A nanobody against a CoA-binding protein from Lentisphaerota

The starting design was a 124-residue nanobody (VHH), set against a CoA-binding protein from Lentisphaerota, or possibly one domain of it. All structures and binding changes described here were predicted by computation, and none was observed in an experiment. Residues are numbered sequentially along each chain, not by an antibody scheme.

Target: MNAGKNSNIVVLGASNKPEKYSYMAVDMLKSHGFNVIPVHPSGISVCNLDTKRSLLEINASIDTLSIYVNSSLSSRESEAILKLNPRRIIFNPGTENPSLENICSQKGIEVIHACTLVLLRTSSF

Starting design: QVQLQQSGGGLVQAGGSLRLSCAASGRTSRIVFTGWFRQAPGKEREFVGGIDGSSGTTTYADSVRGRFTISRDDAKATVYLQMNSLKPEDTAVYYCATVLLVRDDDYVDYKEIWGQGTQVTVSS

The nanobody made most of its contacts through CDR3. Its Asp106 and Val108 paired backbone to backbone with target Asn70 and Tyr68, while Tyr107 reached target His40 and Tyr110 lay among target Tyr21, Tyr68 and Pro93. Binder Asp109 and Glu112 formed salt bridges with target Lys20 and Arg121. Outside CDR3, binder Val32, Phe33 and Phe47 rested on target Pro93, Val118 and Thr122, respectively. Each variant was made from the best design so far and compared with it.

1. Changing tyrosine 107 to leucine in CDR3 gave a variant expected to be a weaker binder. The tyrosine had touched target Gly13, His40 and Val69 and hydrogen-bonded to His40, whereas leucine reached only Gly13. The lost ring and hydroxyl apparently outweighed a new salt bridge between binder Arg30 and target Glu96. The starting design was kept.

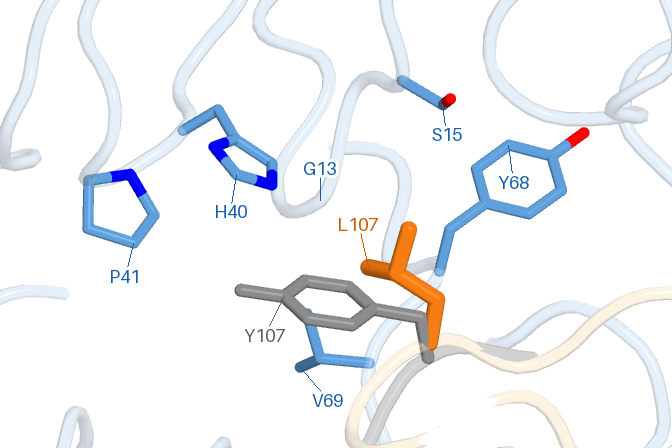
Tyrosine 107 to leucine near target Gly13, His40 and Val69, with the old side chain gray, the new one orange and target residues blue. Only one of the repeated predictions is pictured each time, with dashes for its possible hydrogen bonds; the description keeps to bonds found in a majority of the models.

2. With arginine 103 to proline and tyrosine 110 to serine, both in CDR3, the nanobody was expected to be a far weaker binder, and the pair was dropped. No reliable placement on the target emerged. Arg103 had made no lasting contact, but Tyr110 had covered target Tyr21, Tyr68 and Pro93 and hydrogen-bonded to the Pro93 backbone. Serine is probably too short for that role, though proline may also have distorted the loop.

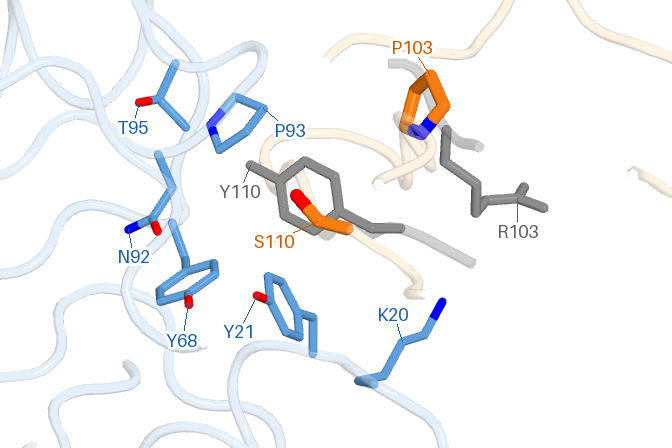
Tyrosine 110 to serine and arginine 103 to proline, with target Tyr21, Tyr68 and Pro93.

3. Three CDR3 mutations came together: aspartate 105 to alanine, aspartate 109 to tryptophan and tyrosine 110 to threonine. A far weaker binder was predicted, with its position unresolved, and none was retained. Asp105 had made a backbone hydrogen bond to target Asn70. Tryptophan removed the charge facing target Lys20, and threonine removed the ring beside target Pro93; either could have been costly.

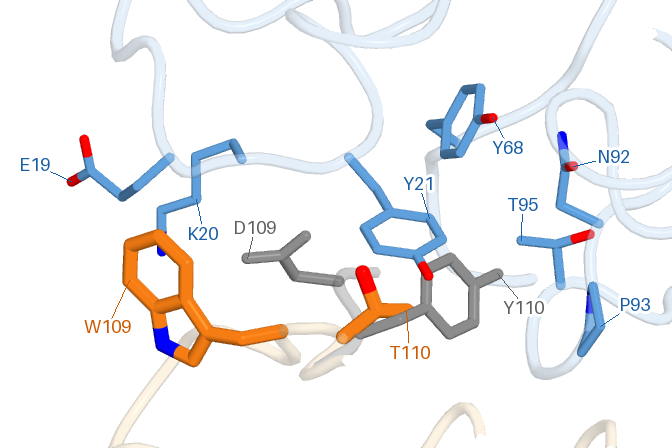
Tyrosine 110 to threonine and aspartate 109 to tryptophan, laid onto the earlier design's pose near target Lys20, Tyr21 and Pro93.

4. Arginine 30 to tryptophan in CDR1, with valine 108 to asparagine in CDR3, was also expected to make a far weaker binder and was set aside. The complex could not be modelled with confidence. Arg30 had only grazed target Gly94 and Glu96, whereas Val108 had sat against target Gly94 and Thr95. A polar amide may suit that close fit poorly, but the bulky tryptophan could share the blame.

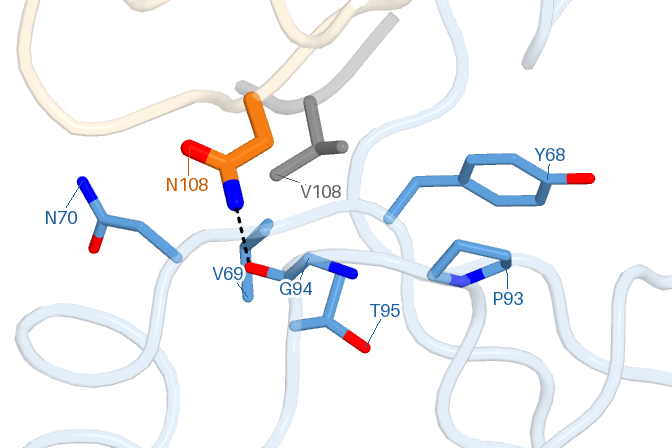
Valine 108 to asparagine beside target Tyr68, Gly94 and Thr95.

5. The variant carrying serine 54 to lysine in CDR2 and aspartate 106 to glycine in CDR3 was expected to be a stronger binder, and it became the best design so far. Lysine brought a positive charge just within reach of target Glu96, where serine had made no firm contact. Glycine gave up one hydrogen bond to target Asn70 but preserved the backbone pairing. Binder Thr59, Tyr107 and Val108 gained packing against target Val118, Pro41 and Tyr68, respectively, although Asp109 lost its bond to the target Tyr21 backbone. The interface may have settled more closely, through either mutation or both.

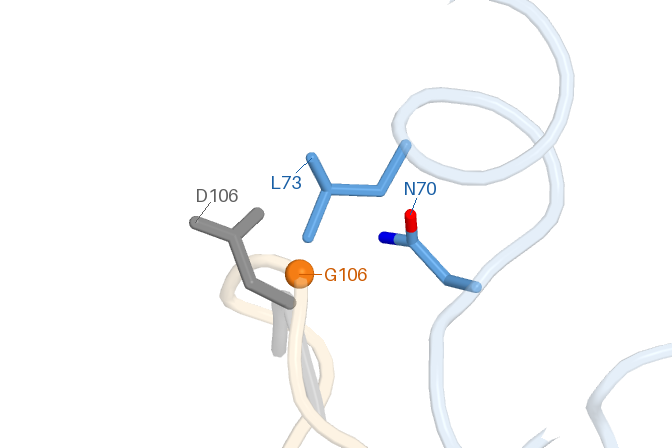
Aspartate 106 to glycine near target Asn70 and Leu73.

6. Aspartate 52 to valine in CDR2 yielded a predicted stronger binder and was carried forward. The aspartate had stood close to the like charge of target Glu96. Valine only brushed Glu96, His113 and Ala114 on the target, so relief of repulsion was the likelier benefit. New contacts also joined binder Val32, Phe33 and Ser55 to target Gly94, Pro93 and His113, respectively.

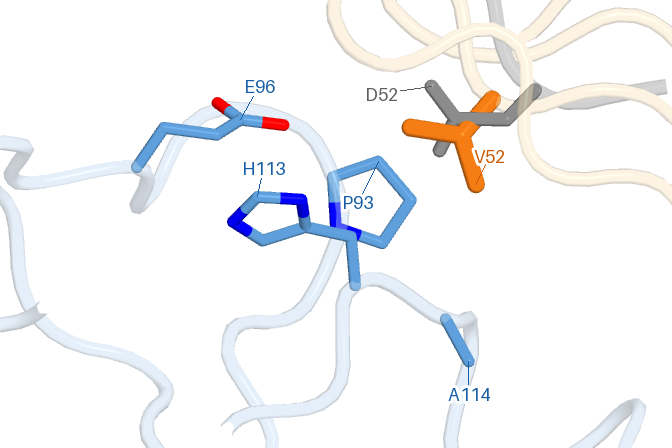
Aspartate 52 to valine with target Glu96, His113 and Ala114.

7. When threonine 57 to asparagine in CDR2 accompanied tyrosine 110 to isoleucine, the expectation was a far weaker binder, and neither was kept. No dependable binding arrangement was found. Thr57 had merely skirted target His113, which made the tyrosine the likelier loss. Isoleucine is hydrophobic but offers neither a flat ring nor a hydroxyl to reach the target Pro93 backbone.

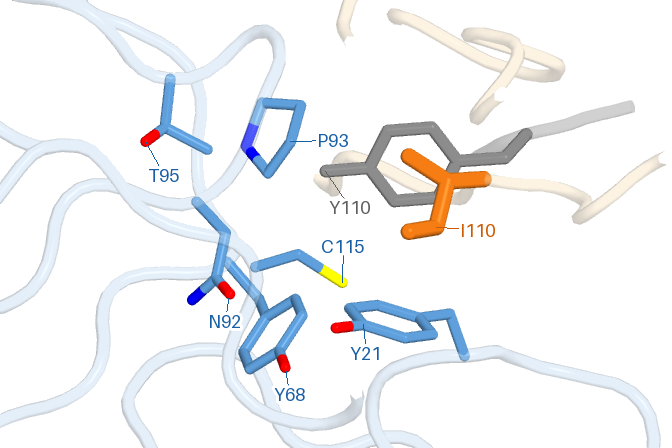
Tyrosine 110 to isoleucine among target Tyr21, Tyr68 and Pro93.

8. Lysine 54 to histidine, aspartate 109 to tryptophan and tyrosine 110 to methionine together were expected to give a far weaker binder, and were discarded. The nanobody's placement was again uncertain. The original residues had engaged target Glu96, Lys20 and the site around Pro93, respectively. Two charges and an aromatic ring went at once, so their separate costs remained unknown.

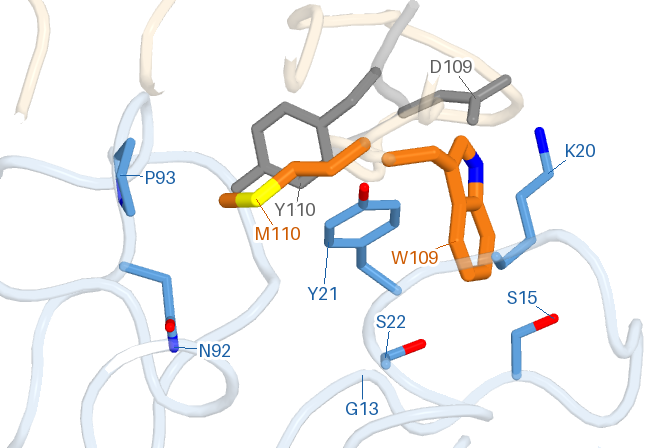
Tyrosine 110 to methionine and aspartate 109 to tryptophan near target Lys20, Tyr21 and Pro93.

9. Threonine 59 to valine in CDR2 and glycine 106 to leucine produced an expected weaker binder, leaving the best design so far unchanged. Valine matched the threonine's contacts with target Val118 and Thr122. Leucine maintained the pairing with target Asn70 and reached target Leu73, and binder Asp105 and Asp109 regained hydrogen bonds. However, binder Val32, Phe33 and Lys54 lost their hold on target Gly94, Pro93 and Glu96, suggesting that gains in CDR3 were paid for in the other loops.

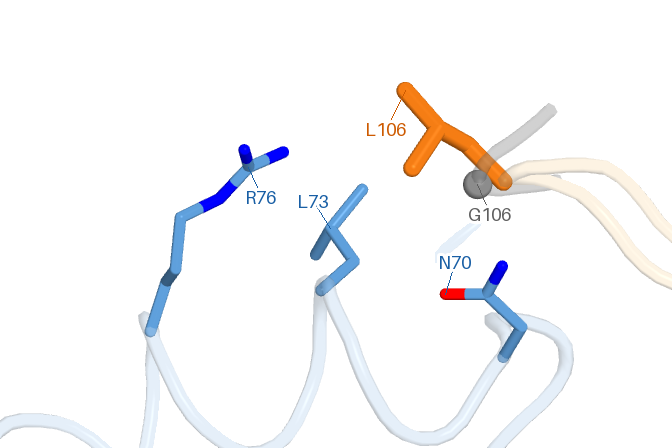
Glycine 106 to leucine near target Asn70, Leu73 and Arg76.

10. With valine 99 to leucine and valine 108 to isoleucine, both in CDR3, a stronger binder was expected, and both were adopted. Leu99 stayed against target Tyr21. Ile108 preserved the backbone pairing and the contacts with target Tyr68, Val69 and Thr95, and added Asn70, while binder Tyr110 lost touch with target Tyr68. The slightly larger side chains may have filled space better, though neither was tested alone.

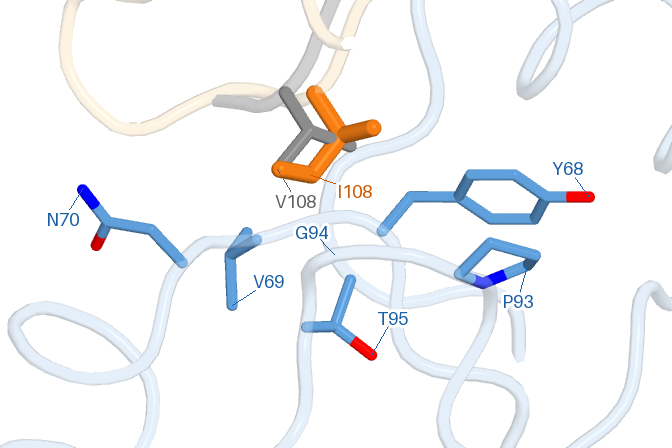
Valine 108 to isoleucine with target Tyr68, Val69, Asn70 and Thr95.

11. Aspartate 105 to glycine left the predicted binding about the same and was not taken up. By this stage the aspartate had no persistent contact, and glycine came only marginally near target Asn70. The side chain seemed to contribute little.

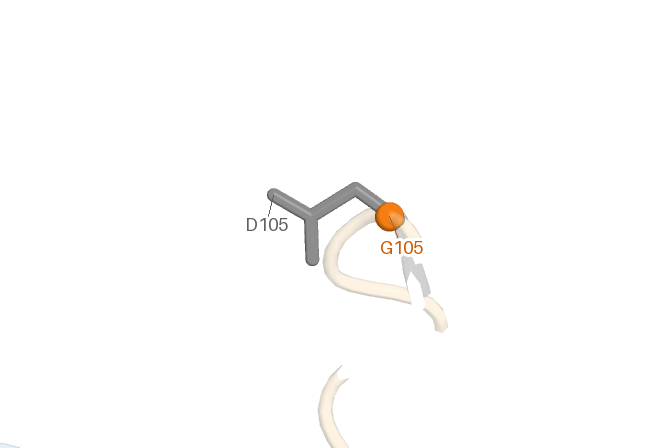
Aspartate 105 to glycine, with no target residue close enough to be drawn.

12. Two reversions, glycine 106 to aspartate and isoleucine 108 to valine, were expected to bind about equally well, so the best design so far stood. Asp106 touched target Leu73 and formed a salt bridge with target Arg76, while Val108 reproduced the isoleucine's contacts. Binder Asp105 recovered its bond to target Asn70, but Tyr107 slipped from target Pro41. Either the effects cancelled, or the earlier gains owed more to Lys54 and Leu99.

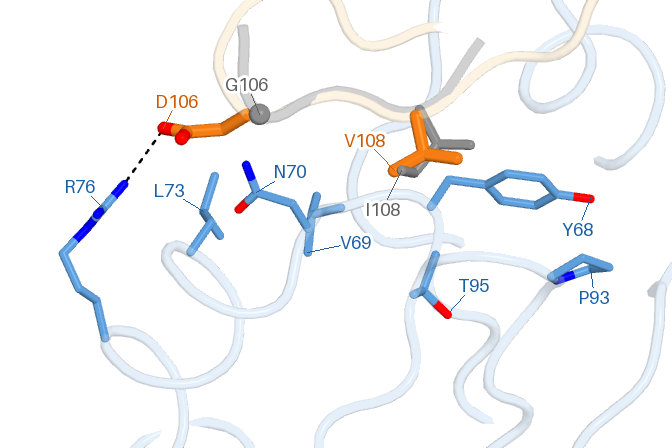
Isoleucine 108 to valine and glycine 106 to aspartate near target Tyr68, Asn70, Leu73 and Arg76.

13. The combination of phenylalanine 33 to tyrosine in CDR1, threonine 57 to serine and arginine 103 to glutamate was expected to be a stronger binder, and all three were kept. Tyr33 added target Cys115 to the ring's contacts with Pro93 and Val118. Glu103 lay against target Asn70 and hydrogen-bonded to it, where arginine had found no regular partner. Ser57 simply maintained contact with target His113. The two new interactions plausibly helped, in unknown proportions.

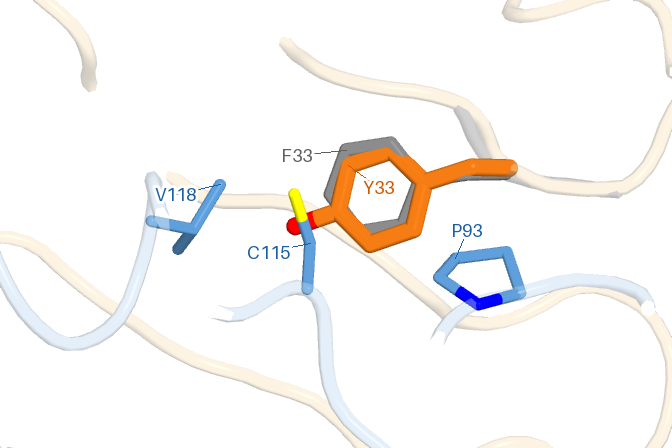
Phenylalanine 33 to tyrosine with target Pro93, Cys115 and Val118.

14. Threonine 59 to tryptophan, with glutamate 112 to leucine in CDR3, brought no clear change in predicted binding and was not carried forward. Tryptophan exchanged target Val118 and Thr122 for target Ile112, Ala114 and Leu119, and hydrogen-bonded to the target His113 backbone. Leucine lost the glutamate's hydrogen bond and most of its contact with target Tyr21, and binder Tyr33 left target Cys115. Gains and losses may have balanced.

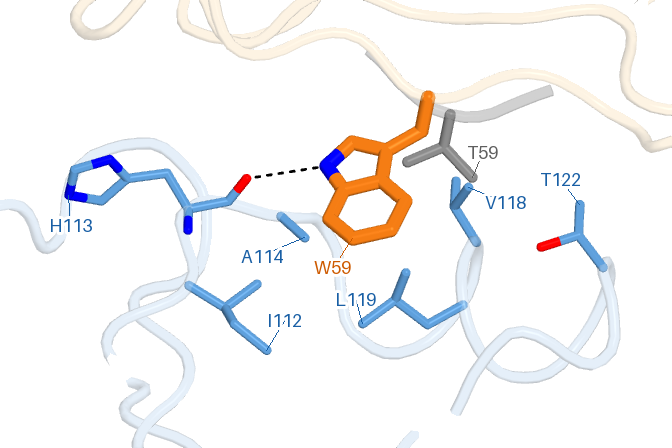
Threonine 59 to tryptophan near target Ile112, His113, Ala114 and Leu119.

15. A variant with leucine 99 to isoleucine, leucine 101 to arginine and tyrosine 110 to valine, all in CDR3, was expected to be a far weaker binder and was rejected. Ile99 shifted from target Tyr21 to Pro93, and position 101 remained peripheral. Val110 still met target Tyr21 but lost both the packing and the hydrogen bond at Pro93. Binder Tyr33 also parted from target Cys115 and Val118, and Glu103 lost its bond to target Asn70, suggesting a wider loosening.

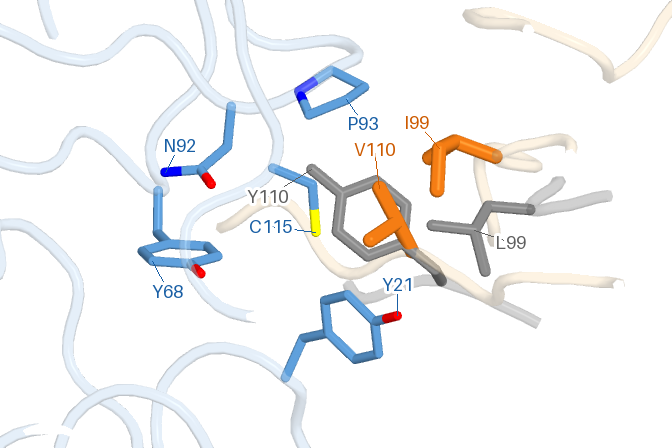
Tyrosine 110 to valine and leucine 99 to isoleucine with target Tyr21, Tyr68 and Pro93.

The best design overall was variant 13, which was expected to be a far stronger binder than the start and had a confidently modelled interface. It carried eight new residues: Tyr33, Val52, Lys54, Ser57, Leu99, Glu103, Gly106 and Ile108.

Final design: QVQLQQSGGGLVQAGGSLRLSCAASGRTSRIVYTGWFRQAPGKEREFVGGIVGKSGSTTYADSVRGRFTISRDDAKATVYLQMNSLKPEDTAVYYCATLLLVEDDGYIDYKEIWGQGTQVTVSS

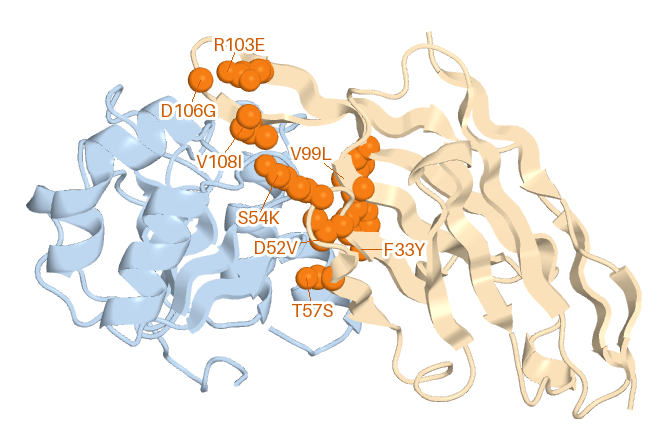
The final complex, with the target pale blue, the binder pale orange and side chains that differ from the start as orange spheres.

For this target, the predictions favored an interface carried by binder positions 106 to 110. The backbone at 106 and 108 paired with target Asn70 and Tyr68, with glycine or aspartate acceptable at 106 and valine or isoleucine at 108. Tyrosine was preferred to leucine at 107, beside target His40. Aspartate at 109 complemented target Lys20, and tyrosine at 110 spanned target Tyr21 and Pro93. Every variant lacking Tyr110 was predicted to bind far more weakly, although each carried other mutations too.

Around this core, the predictions favored an uncharged valine at binder position 52, near target Glu96. Support from combined mutations extended to lysine at 54 beside that same glutamate, tyrosine at 33 over target Pro93 and Val118, leucine at 99 against target Tyr21, and glutamate at 103 for target Asn70. The choices to avoid were an acid at 52, loss of either CDR3 tyrosine at 107 or 110 and, less certainly, asparagine at 108 or tryptophan at 109.